Engineer: What surface of the target does the binder cover?

Analyst: It covers a face of strands and adjoining loops, where charged side chains lie among aromatic ones. The target is a PEP-CTERM sorting domain-containing protein from Sphingomonas sp. ID1715, and the binder is a nanobody. The structures and every effect on binding described here come from computation, not experiment.

Engineer: The target sequence is: MVSGFVVYETEGVAQPNNTYFLSYYGLVKSGELNVDGYKVTWGAGTRLTTSDGEPAYGTKLIDRFIVDAFEGGDALNGLPFRDGFLNWQDNEGQSIRGGDLPITQAHIDSYRDGVRGAIDWGLSNDAANRVTFELTRVTLSPAVPEPATWALMISGFGLLGATARRRLSLPSRV

The starting nanobody is: EVQLVESGGGVVQPGGSLRLSCVASRIDFSIVTMAWYRQTPGNQRDWLATITSDGGTNYADSVKGRFTVSRDNAKNTVYLQMNSLRPEDTALYYCRDEMNHYWGQGTLVTVSS

Predicted starting complex, target first:
């Protein structure tokens, strides 16, 4: 079971500001990713990235919206937290309007290839050290009373990562 | 398992140059976006440069004009040419598969007189 939220502003200056990618720091006001009781806490150090017409997969131009942080999680079984991310993707390149951060439900829903995420621990890319998951419900709403602030509410489940999910289920007493 | 292996780090004087390499295995390298990041102690990893599958490049303002990213798809390798190095460029440098979010283990660059 995966759940979480991201509360973010959309008024900020991208860095870098380049042809395909806009990345923003300091716009996330709060957030949390919870995977079977393991928690990643997101704050101002969390990065928001949009890509618009990114060349990938040979000749495709794709759109993405990415939330990621390289901090905010505890070590798991002696492995330090490395990365926690969510990645919305549209392989047809029809979902981003000039690299805008999502502010409507229709925009977030337009990522037709869905949204996936993962948490990584340690220094290797061993699949046993990664939990992957897909989000099955994503809702976007204004975060009142703040102007230009939005809340993404997310939930889903892991389709890959049975080994890492088993590790997350280990009794905390031992 | 996927491996990204950086090399080419070392100690260099200010104004010097280094070329970093990152060799990838068990990914479809020629079709993914690759990037370079760096990290100083106590700080998050910072984005430096990105190279798309067709060779398009983008750079952080802090390194634009001094660093050049390139790729050789036949060798599954991405490079970072670093020129006019400064003491503030001292860091652990990582390559990353930006499509699948895999990281290398890093190579250390030290710029000191």
């Amino acid at each position: 079971m995966v759940s979480g939220f991201v509360v973010y502003e959309t008024e900020g200056v991208a860095q870098p500001n380049n042809t395909y990618f806009l990345s923003y720091y300091g716009l996330v006001k709060s957030g949390e990713l919870n995977v079977d009781g393991y928690k990643v806490t997101w704050g101002a150090g969390t990065r928001l990235t949009t890509s618009d017409g990114e060349p990938a997969y040979g000749t495709k131009l794709i759109d993405r919206f990415i939330v990621d942080a390289f901090e905010g999680g505890d070590a798991l079984n002696g492995l330090p937290f490395r990365d926690g991310f969510l990645n919305w993707q549209d392989n047809e390149g029809q979902s981003i309007r000039g690299g805008d951060l999502p502010i409507t439900q229709a925009h977030i829903d337009s990522y037709r290839d869905g949204v996936r995420g993962a948490i990584d621990w340690g220094l290797s890319n061993d699949a046993a050290n990664r939990v992957t998951f897909e989000l099955t419900r994503v809702t976007l709403s204004p975060a009142v009373p703040e102007p230009a602030t939005w809340a993404l509410m997310i939930s889903g489940f892991g389709l890959l990562g049975a080994t890492a999910r088993r590790r997350l289920s280990l009794p905390s007493r031992v | 398992e996927v491996q990204l292996v950086e090399s080419g780090g070392g100690v260099v004087q200010p104004g010097g140059s280094l070329r970093l390499s990152c060799v990838a295995s068990r990914i479809d390298f020629s079709i993914v976006t690759m990037a370079w990041y760096r990290q100083t102690p106590g700080n998050q990893r910072d984005w430096l440069a990105t190279i798309t599958s067709d060779g398009g490049t983008n750079y952080a303002d802090s390194v634009k004009g001094r660093f050049t990213v390139s790729r050789d798809n036949a060798k599954n390798t991405v490079y970072l040419q670093m020129n006019s190095l400064r003491p503030e460029d001292t860091a652990l440098y990582y390559c990353r598969d930006e499509m699948n979010h895999y990281w290398g283990q890093g190579t250390l660059v030290t710029v000191s007189s």

Numbering runs sequentially along each chain, without an antibody scheme. What does the binder replacement Thr33Ser do in CDR1?

Analyst: The modelled interface is essentially unchanged. Serine keeps threonine's hydrogen bond to target Glu54, so the methyl group seems dispensable. The starting design remains the running best, the design each trial builds on and is compared with.

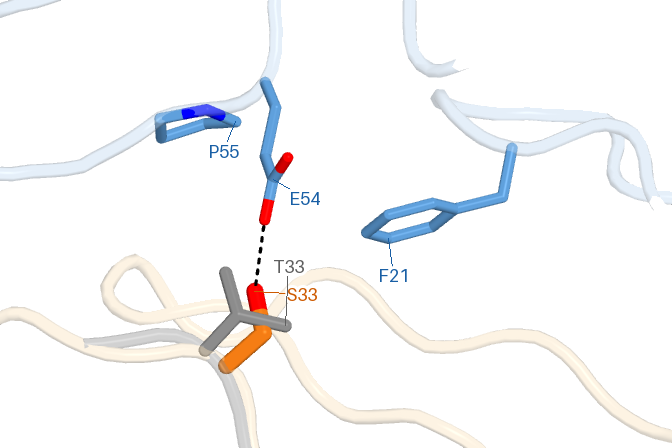
Thr33Ser near target Phe21, Glu54 and Pro55, with the old side chain gray, the new one orange and target residues blue. Throughout, dashed lines are the polar contacts of just the one model drawn; a bond that most other predictions lack is treated as absent in the text.

Engineer: What about Tyr102Gly in CDR3?

Analyst: The modelled interface deteriorates, so tyrosine stays. It rests against target Asn125 and Arg130, whereas glycine only grazes Asn125. Binder Gln105 also loses its hydrogen bond to the backbone of target Leu123. Lost packing or a looser backbone could be responsible.

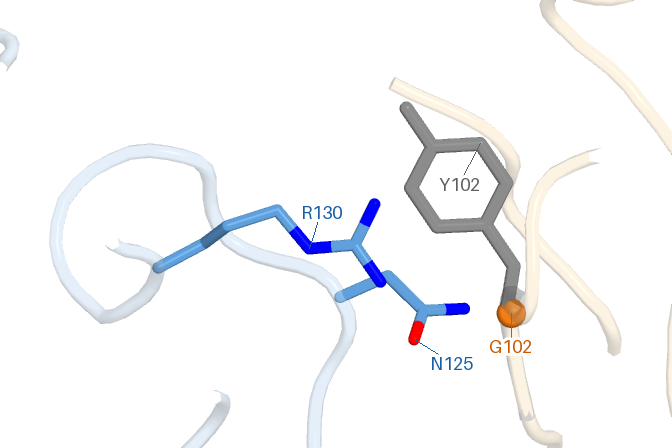
Tyr102Gly beside target Asn125 and Arg130.

Engineer: And Asn58Ser/Arg96Lys/His101Val, across CDR2 and CDR3?

Analyst: The modelled interface deteriorates sharply. In the running best, Asn58 touches target Asn18, Arg96 forms salt bridges with target Asp68 and Asp83, and His101 lies against target Phe85. Lysine keeps the charge but may not bridge the aspartates as arginine does. The variant cannot be placed reliably, however, and no single replacement can be blamed.

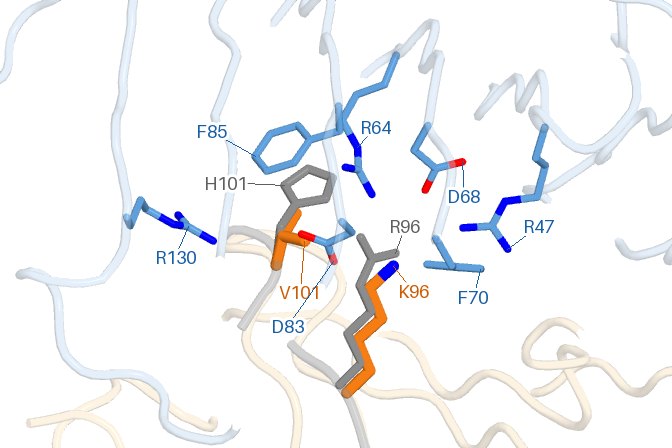
His101Val and Arg96Lys near target Asp68, Asp83, Phe85 and Arg130.

Engineer: How does Thr52Phe fare in CDR2?

Analyst: It leaves the modelled interface about level and is not kept. Threonine already contacts target Tyr20, Phe21 and Pro55. The ring retains those neighbours and reaches target Glu54, so there appears to be room for bulk, without clear benefit.

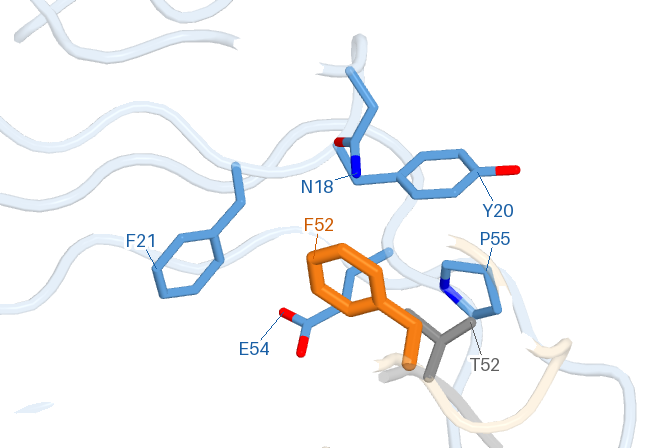
Thr52Phe among target Tyr20, Phe21, Glu54 and Pro55.

Engineer: What happens with Arg96Thr/Met99Ile in CDR3?

Analyst: There is a large deterioration in the modelled interface, with no dependable binding geometry. Threonine lacks the charge that pairs Arg96 with the target aspartates, and branched isoleucine may fit poorly where Met99 meets target Tyr57 and Arg64. Either could matter, and both are dropped.

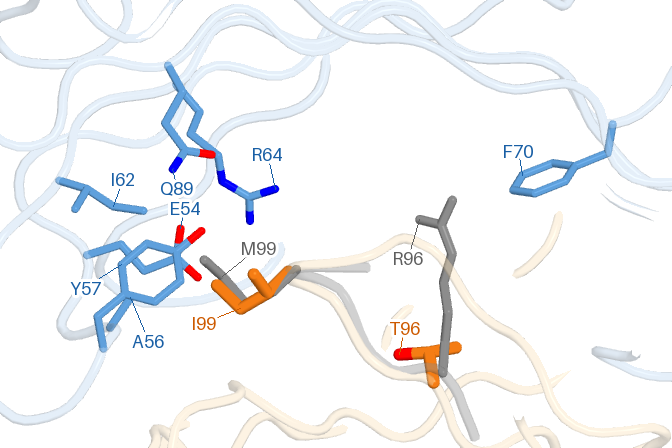
Met99Ile and Arg96Thr near target Tyr57, Ile62, Arg64 and Phe70.

Engineer: And Ser53Leu in CDR2?

Analyst: The modelled interface holds steady. Serine's hydrogen bond to the backbone of target Pro55 gives way to nonpolar contact with target Pro55 and Ala56, apparently an even exchange. Serine stays.

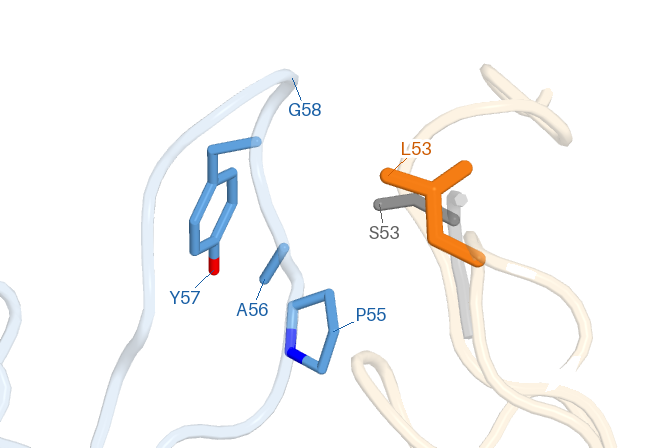
Ser53Leu beside target Pro55 and Ala56.

Engineer: What does Tyr59Ser/Glu98Lys/Asn100Thr do?

Analyst: The modelled interface deteriorates greatly, and the variant's placement is uncertain. Beforehand, CDR2's Tyr59 only brushes target Pro16, while the backbones of CDR3's Glu98 and Asn100 hydrogen-bond to target Arg64 and Arg130, respectively. A lysine near those arginines might be repelled, but this trial does not isolate it.

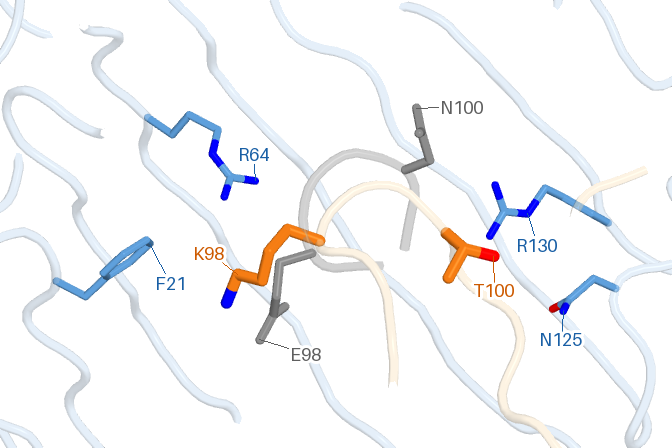
Glu98Lys and Asn100Thr, overlaid on the earlier design's pose, near target Phe21, Arg64, Asn125 and Arg130.

Engineer: And Thr50Ala/Asp54Gly/Glu98Thr?

Analyst: Again the modelled interface deteriorates severely. The replacements trim CDR2 side chains touching target Phe21 and Pro55 and remove a negative charge near target Arg64. Any of these losses could contribute, but the new contacts cannot be predicted reliably. The starting design is still the running best.

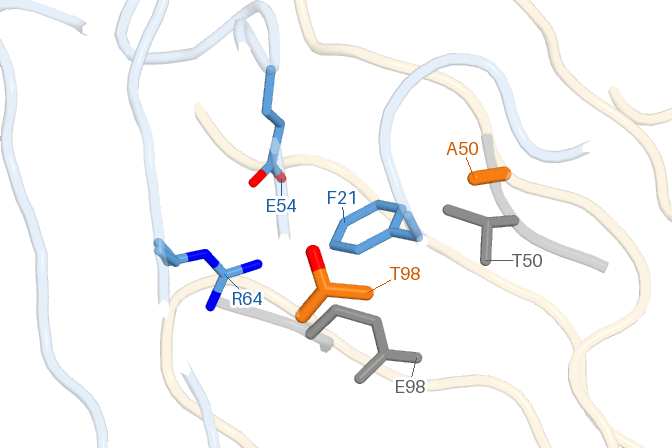
Glu98Thr and Thr50Ala near target Phe21, Glu54 and Arg64.

Engineer: What about Ile31Ser/Gly56Val/Asn58Asp, across CDR1 and CDR2?

Analyst: The modelled interface improves, making this the running best. Ser31 still touches target Tyr57, but its hydrogen bond goes to the backbone of target Gly58, whereas Ile31 paired backbones with Tyr57. Val56 reaches target Tyr20, where glycine had no lasting contact. Asp58 keeps touching target Asn18, adds target Pro16 and hydrogen-bonds to the backbone of target Asn17. The broader coverage plausibly helps, though the credit belongs to the set.

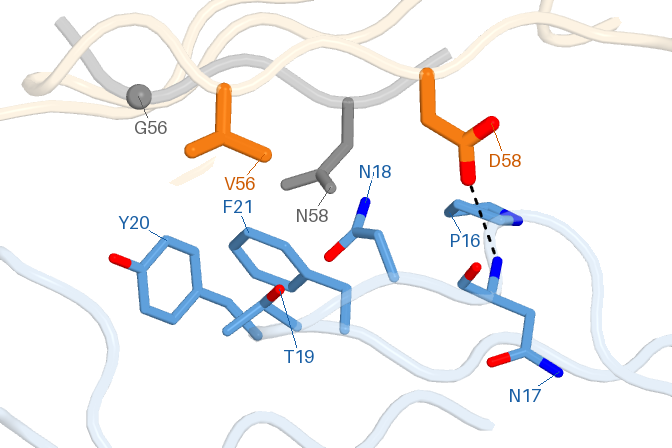
Asn58Asp and Gly56Val along target Pro16, Asn17, Asn18 and Tyr20.

Engineer: On that design, what does Tyr102Lys do?

Analyst: It makes little difference to the modelled interface, and tyrosine stays. Lysine keeps the packing against target Asn125 and Arg130, despite sharing the arginine's charge. Set beside the glycine result, this suggests the position needs a substantial side chain, though not necessarily a ring.

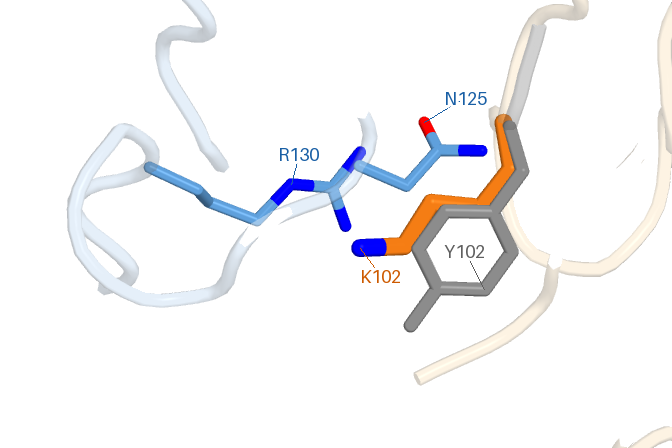
Tyr102Lys beside target Asn125 and Arg130.

Engineer: And Ser53Tyr?

Analyst: The modelled interface comes out about the same, so serine remains. Tyrosine trades the hydrogen bond to target Pro55 for packing against target Tyr20, Glu54 and Pro55. Binder Glu98 and Met99 gain contact with target Phe21, but binder Val56 loses target Tyr20 and binder Asp54 loses target Pro55. These shifts may cancel.

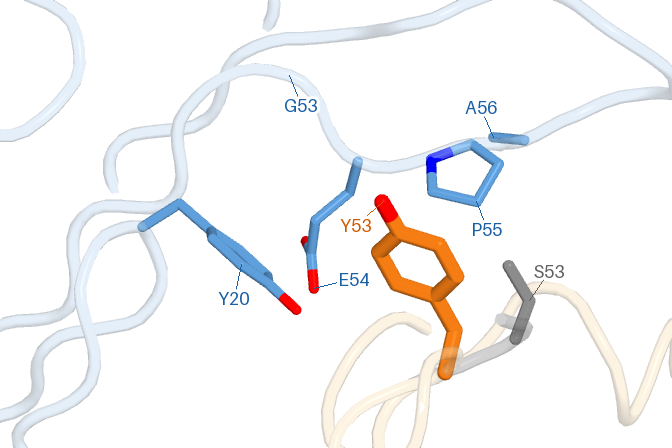
Ser53Tyr near target Tyr20, Glu54 and Pro55.

Engineer: How does Thr52Asn/Ser53Asp/Tyr102Phe fare?

Analyst: The modelled interface deteriorates steeply, and the set is discarded. Asn52 largely gives up threonine's packing against target Tyr20 and Phe21, and Asp53 bonds to the backbone of target Tyr57 instead of Pro55. Phe102 keeps tyrosine's contacts, although binder Glu1 and Val2 lose theirs with target Asn125. Poorer CDR2 packing is one possible cause.

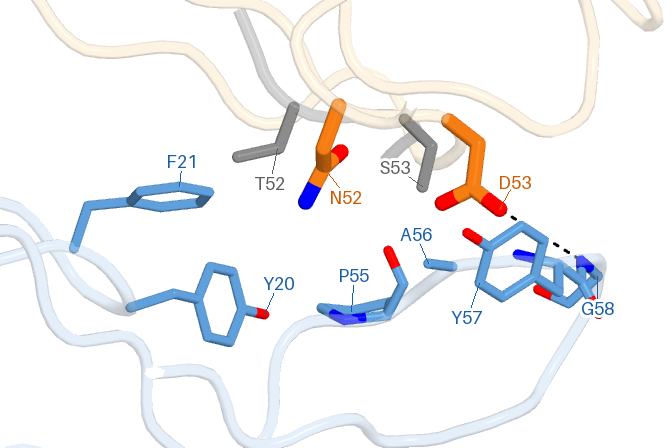
Ser53Asp and Thr52Asn near target Tyr20, Phe21, Pro55 and Tyr57.

Engineer: What about Ser53Pro/Asp58Met?

Analyst: No clear change appears in the modelled interface, and neither is carried forward. Proline touches target Pro55 without serine's hydrogen bond. Methionine loses aspartate's bond to target Asn17 but extends its packing to target Phe21. Nonpolar contact may compensate for the missing bonds.

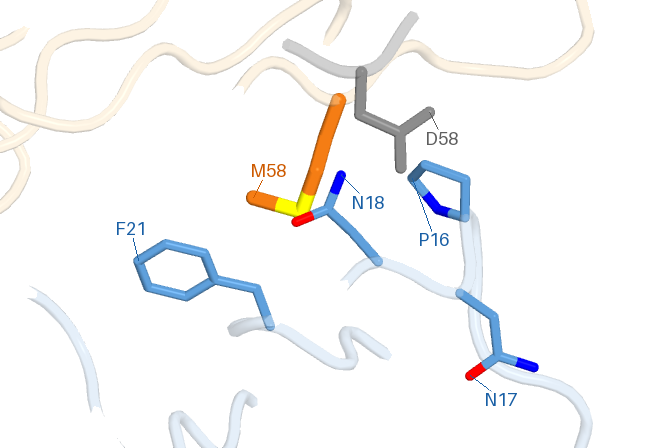
Asp58Met beside target Pro16, Asn17, Asn18 and Phe21.

Engineer: And Met99Arg/His101Asp in CDR3?

Analyst: This pair makes the modelled interface deteriorate heavily, leaving no trustworthy pose. In the running best, Met99 nestles against target Ala56, Ile62 and Arg64, while His101 contacts target Phe85 and hydrogen-bonds to target Asn87. Arginine could be repelled by target Arg64 and Arg116, and aspartate offers Phe85 no ring, but their effects cannot be separated.

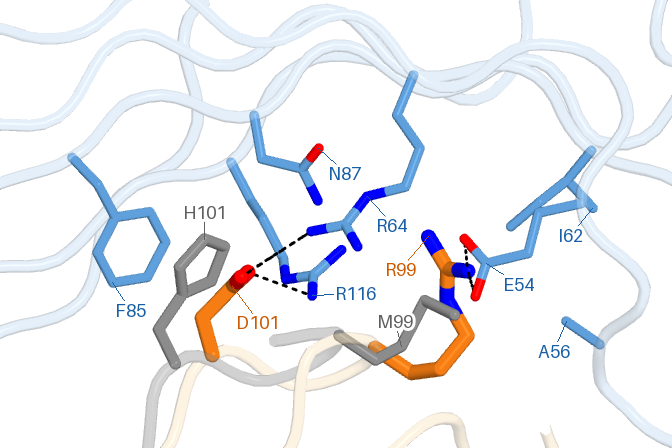
Met99Arg and His101Asp near target Ile62, Arg64, Phe85, Asn87 and Arg116.

Engineer: What happens with Thr52Ile/Asp54Asn in CDR2?

Analyst: The modelled interface improves, and both join the running best. Ile52 keeps contact with target Tyr20 and Phe21 and adds target Pro55. Asn54 retains the hydrogen bond to Tyr20 and the contact with Pro55, though it packs less against Tyr20. A more hydrophobic, less charged loop may suit these rings, but neither replacement is tested alone.

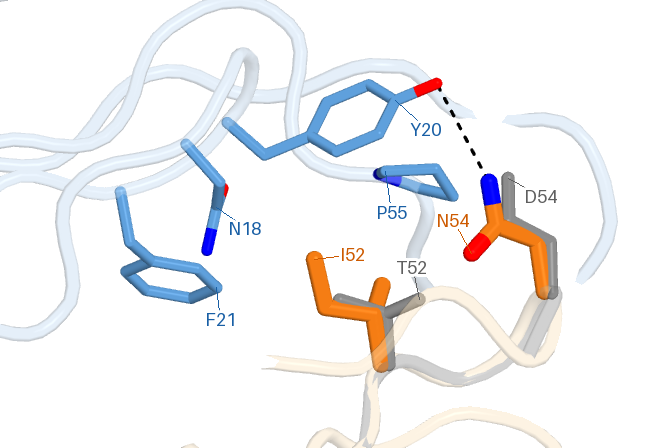
Thr52Ile and Asp54Asn near target Tyr20, Phe21 and Pro55.

Engineer: And Phe29Ala in CDR1?

Analyst: It improves the modelled interface and is carried forward. Neither side chain contacts the target consistently. Nearby, binder Val32 gains contact with target Tyr57, while binder Ser31 loses its bond to target Gly58. The loop may settle differently, but the contacts do not clearly explain the gain.

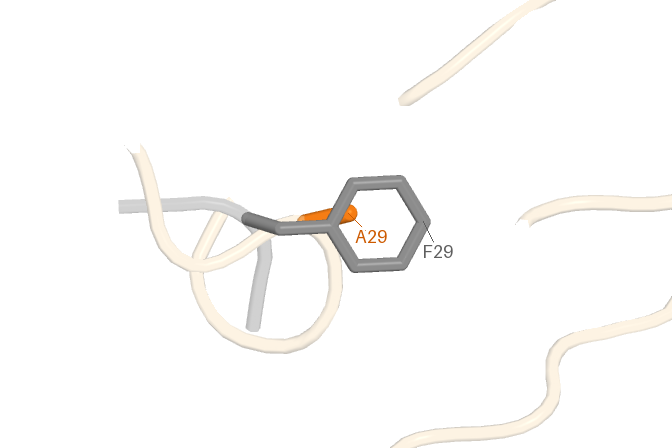
Phe29Ala, with no target residue close enough to be drawn.

Engineer: What does Ser31Asp/Arg96Gly do?

Analyst: The modelled interface deteriorates by a wide margin. Asp31 keeps serine's contacts with target Tyr57 and adds a bond to the backbone of target Gly58. Gly96 loses the salt bridges to target Asp68 and Asp83, along with packing against target Phe70. Losing arginine is the likelier cause, since every trial replacing it fares badly, although always alongside other replacements.

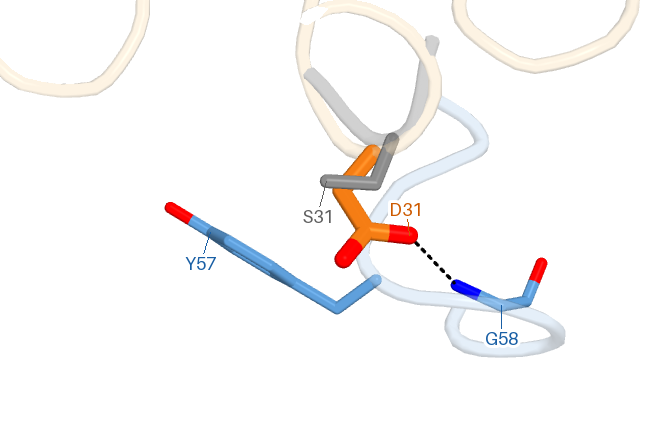
Ser31Asp beside target Tyr57 and Gly58.

Engineer: Which design is best overall?

Analyst: The one carrying Phe29Ala/Ile31Ser/Thr52Ile/Asp54Asn/Gly56Val/Asn58Asp. Its modelled interface improves greatly on the start and is predicted with confidence.

Its sequence is: EVQLVESGGGVVQPGGSLRLSCVASRIDASSVTMAWYRQTPGNQRDWLATIISNGVTDYADSVKGRFTVSRDNAKNTVYLQMNSLRPEDTALYYCRDEMNHYWGQGTLVTVSS

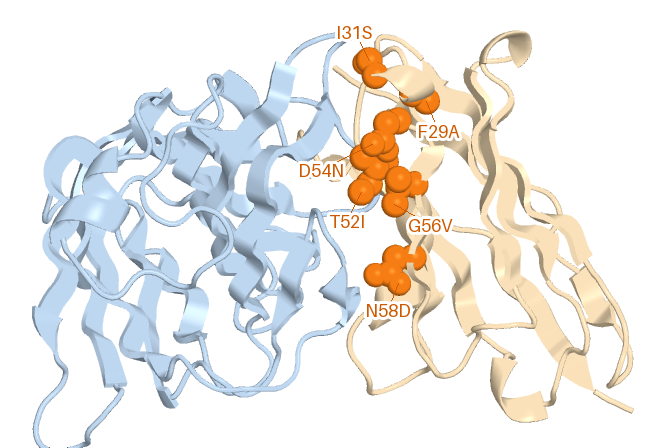
The whole final complex, with the target pale blue, the binder pale orange and side chains that differ from the start as orange spheres.

Engineer: What does this target want from a binder?

Analyst: The predictions favor preserving CDR3: Arg96 facing target Asp68 and Asp83, acidic Glu98 pairing with target Arg47, flexible, uncharged Met99 beside target Arg64, and His101 against target Phe85. That evidence comes from contacts and combined replacements. Binder position 102 accepts tyrosine or lysine. Framework residues Tyr37, Arg45 and Trp103 surround target Phe70, though no trial varies them.

The predicted gains lie in CDR1 and CDR2. They come with small residues at binder positions 29 and 31, nonpolar ones at 52 and 56 against target Tyr20, and hydrogen-bonding ones at 54 and 58. Binder position 53 tolerates several uncharged shapes. The predictions argue against glycine at 102, and against combinations that replace Arg96, strip CDR2 packing or put positive charge at binder positions 98 or 99, among the target's arginines.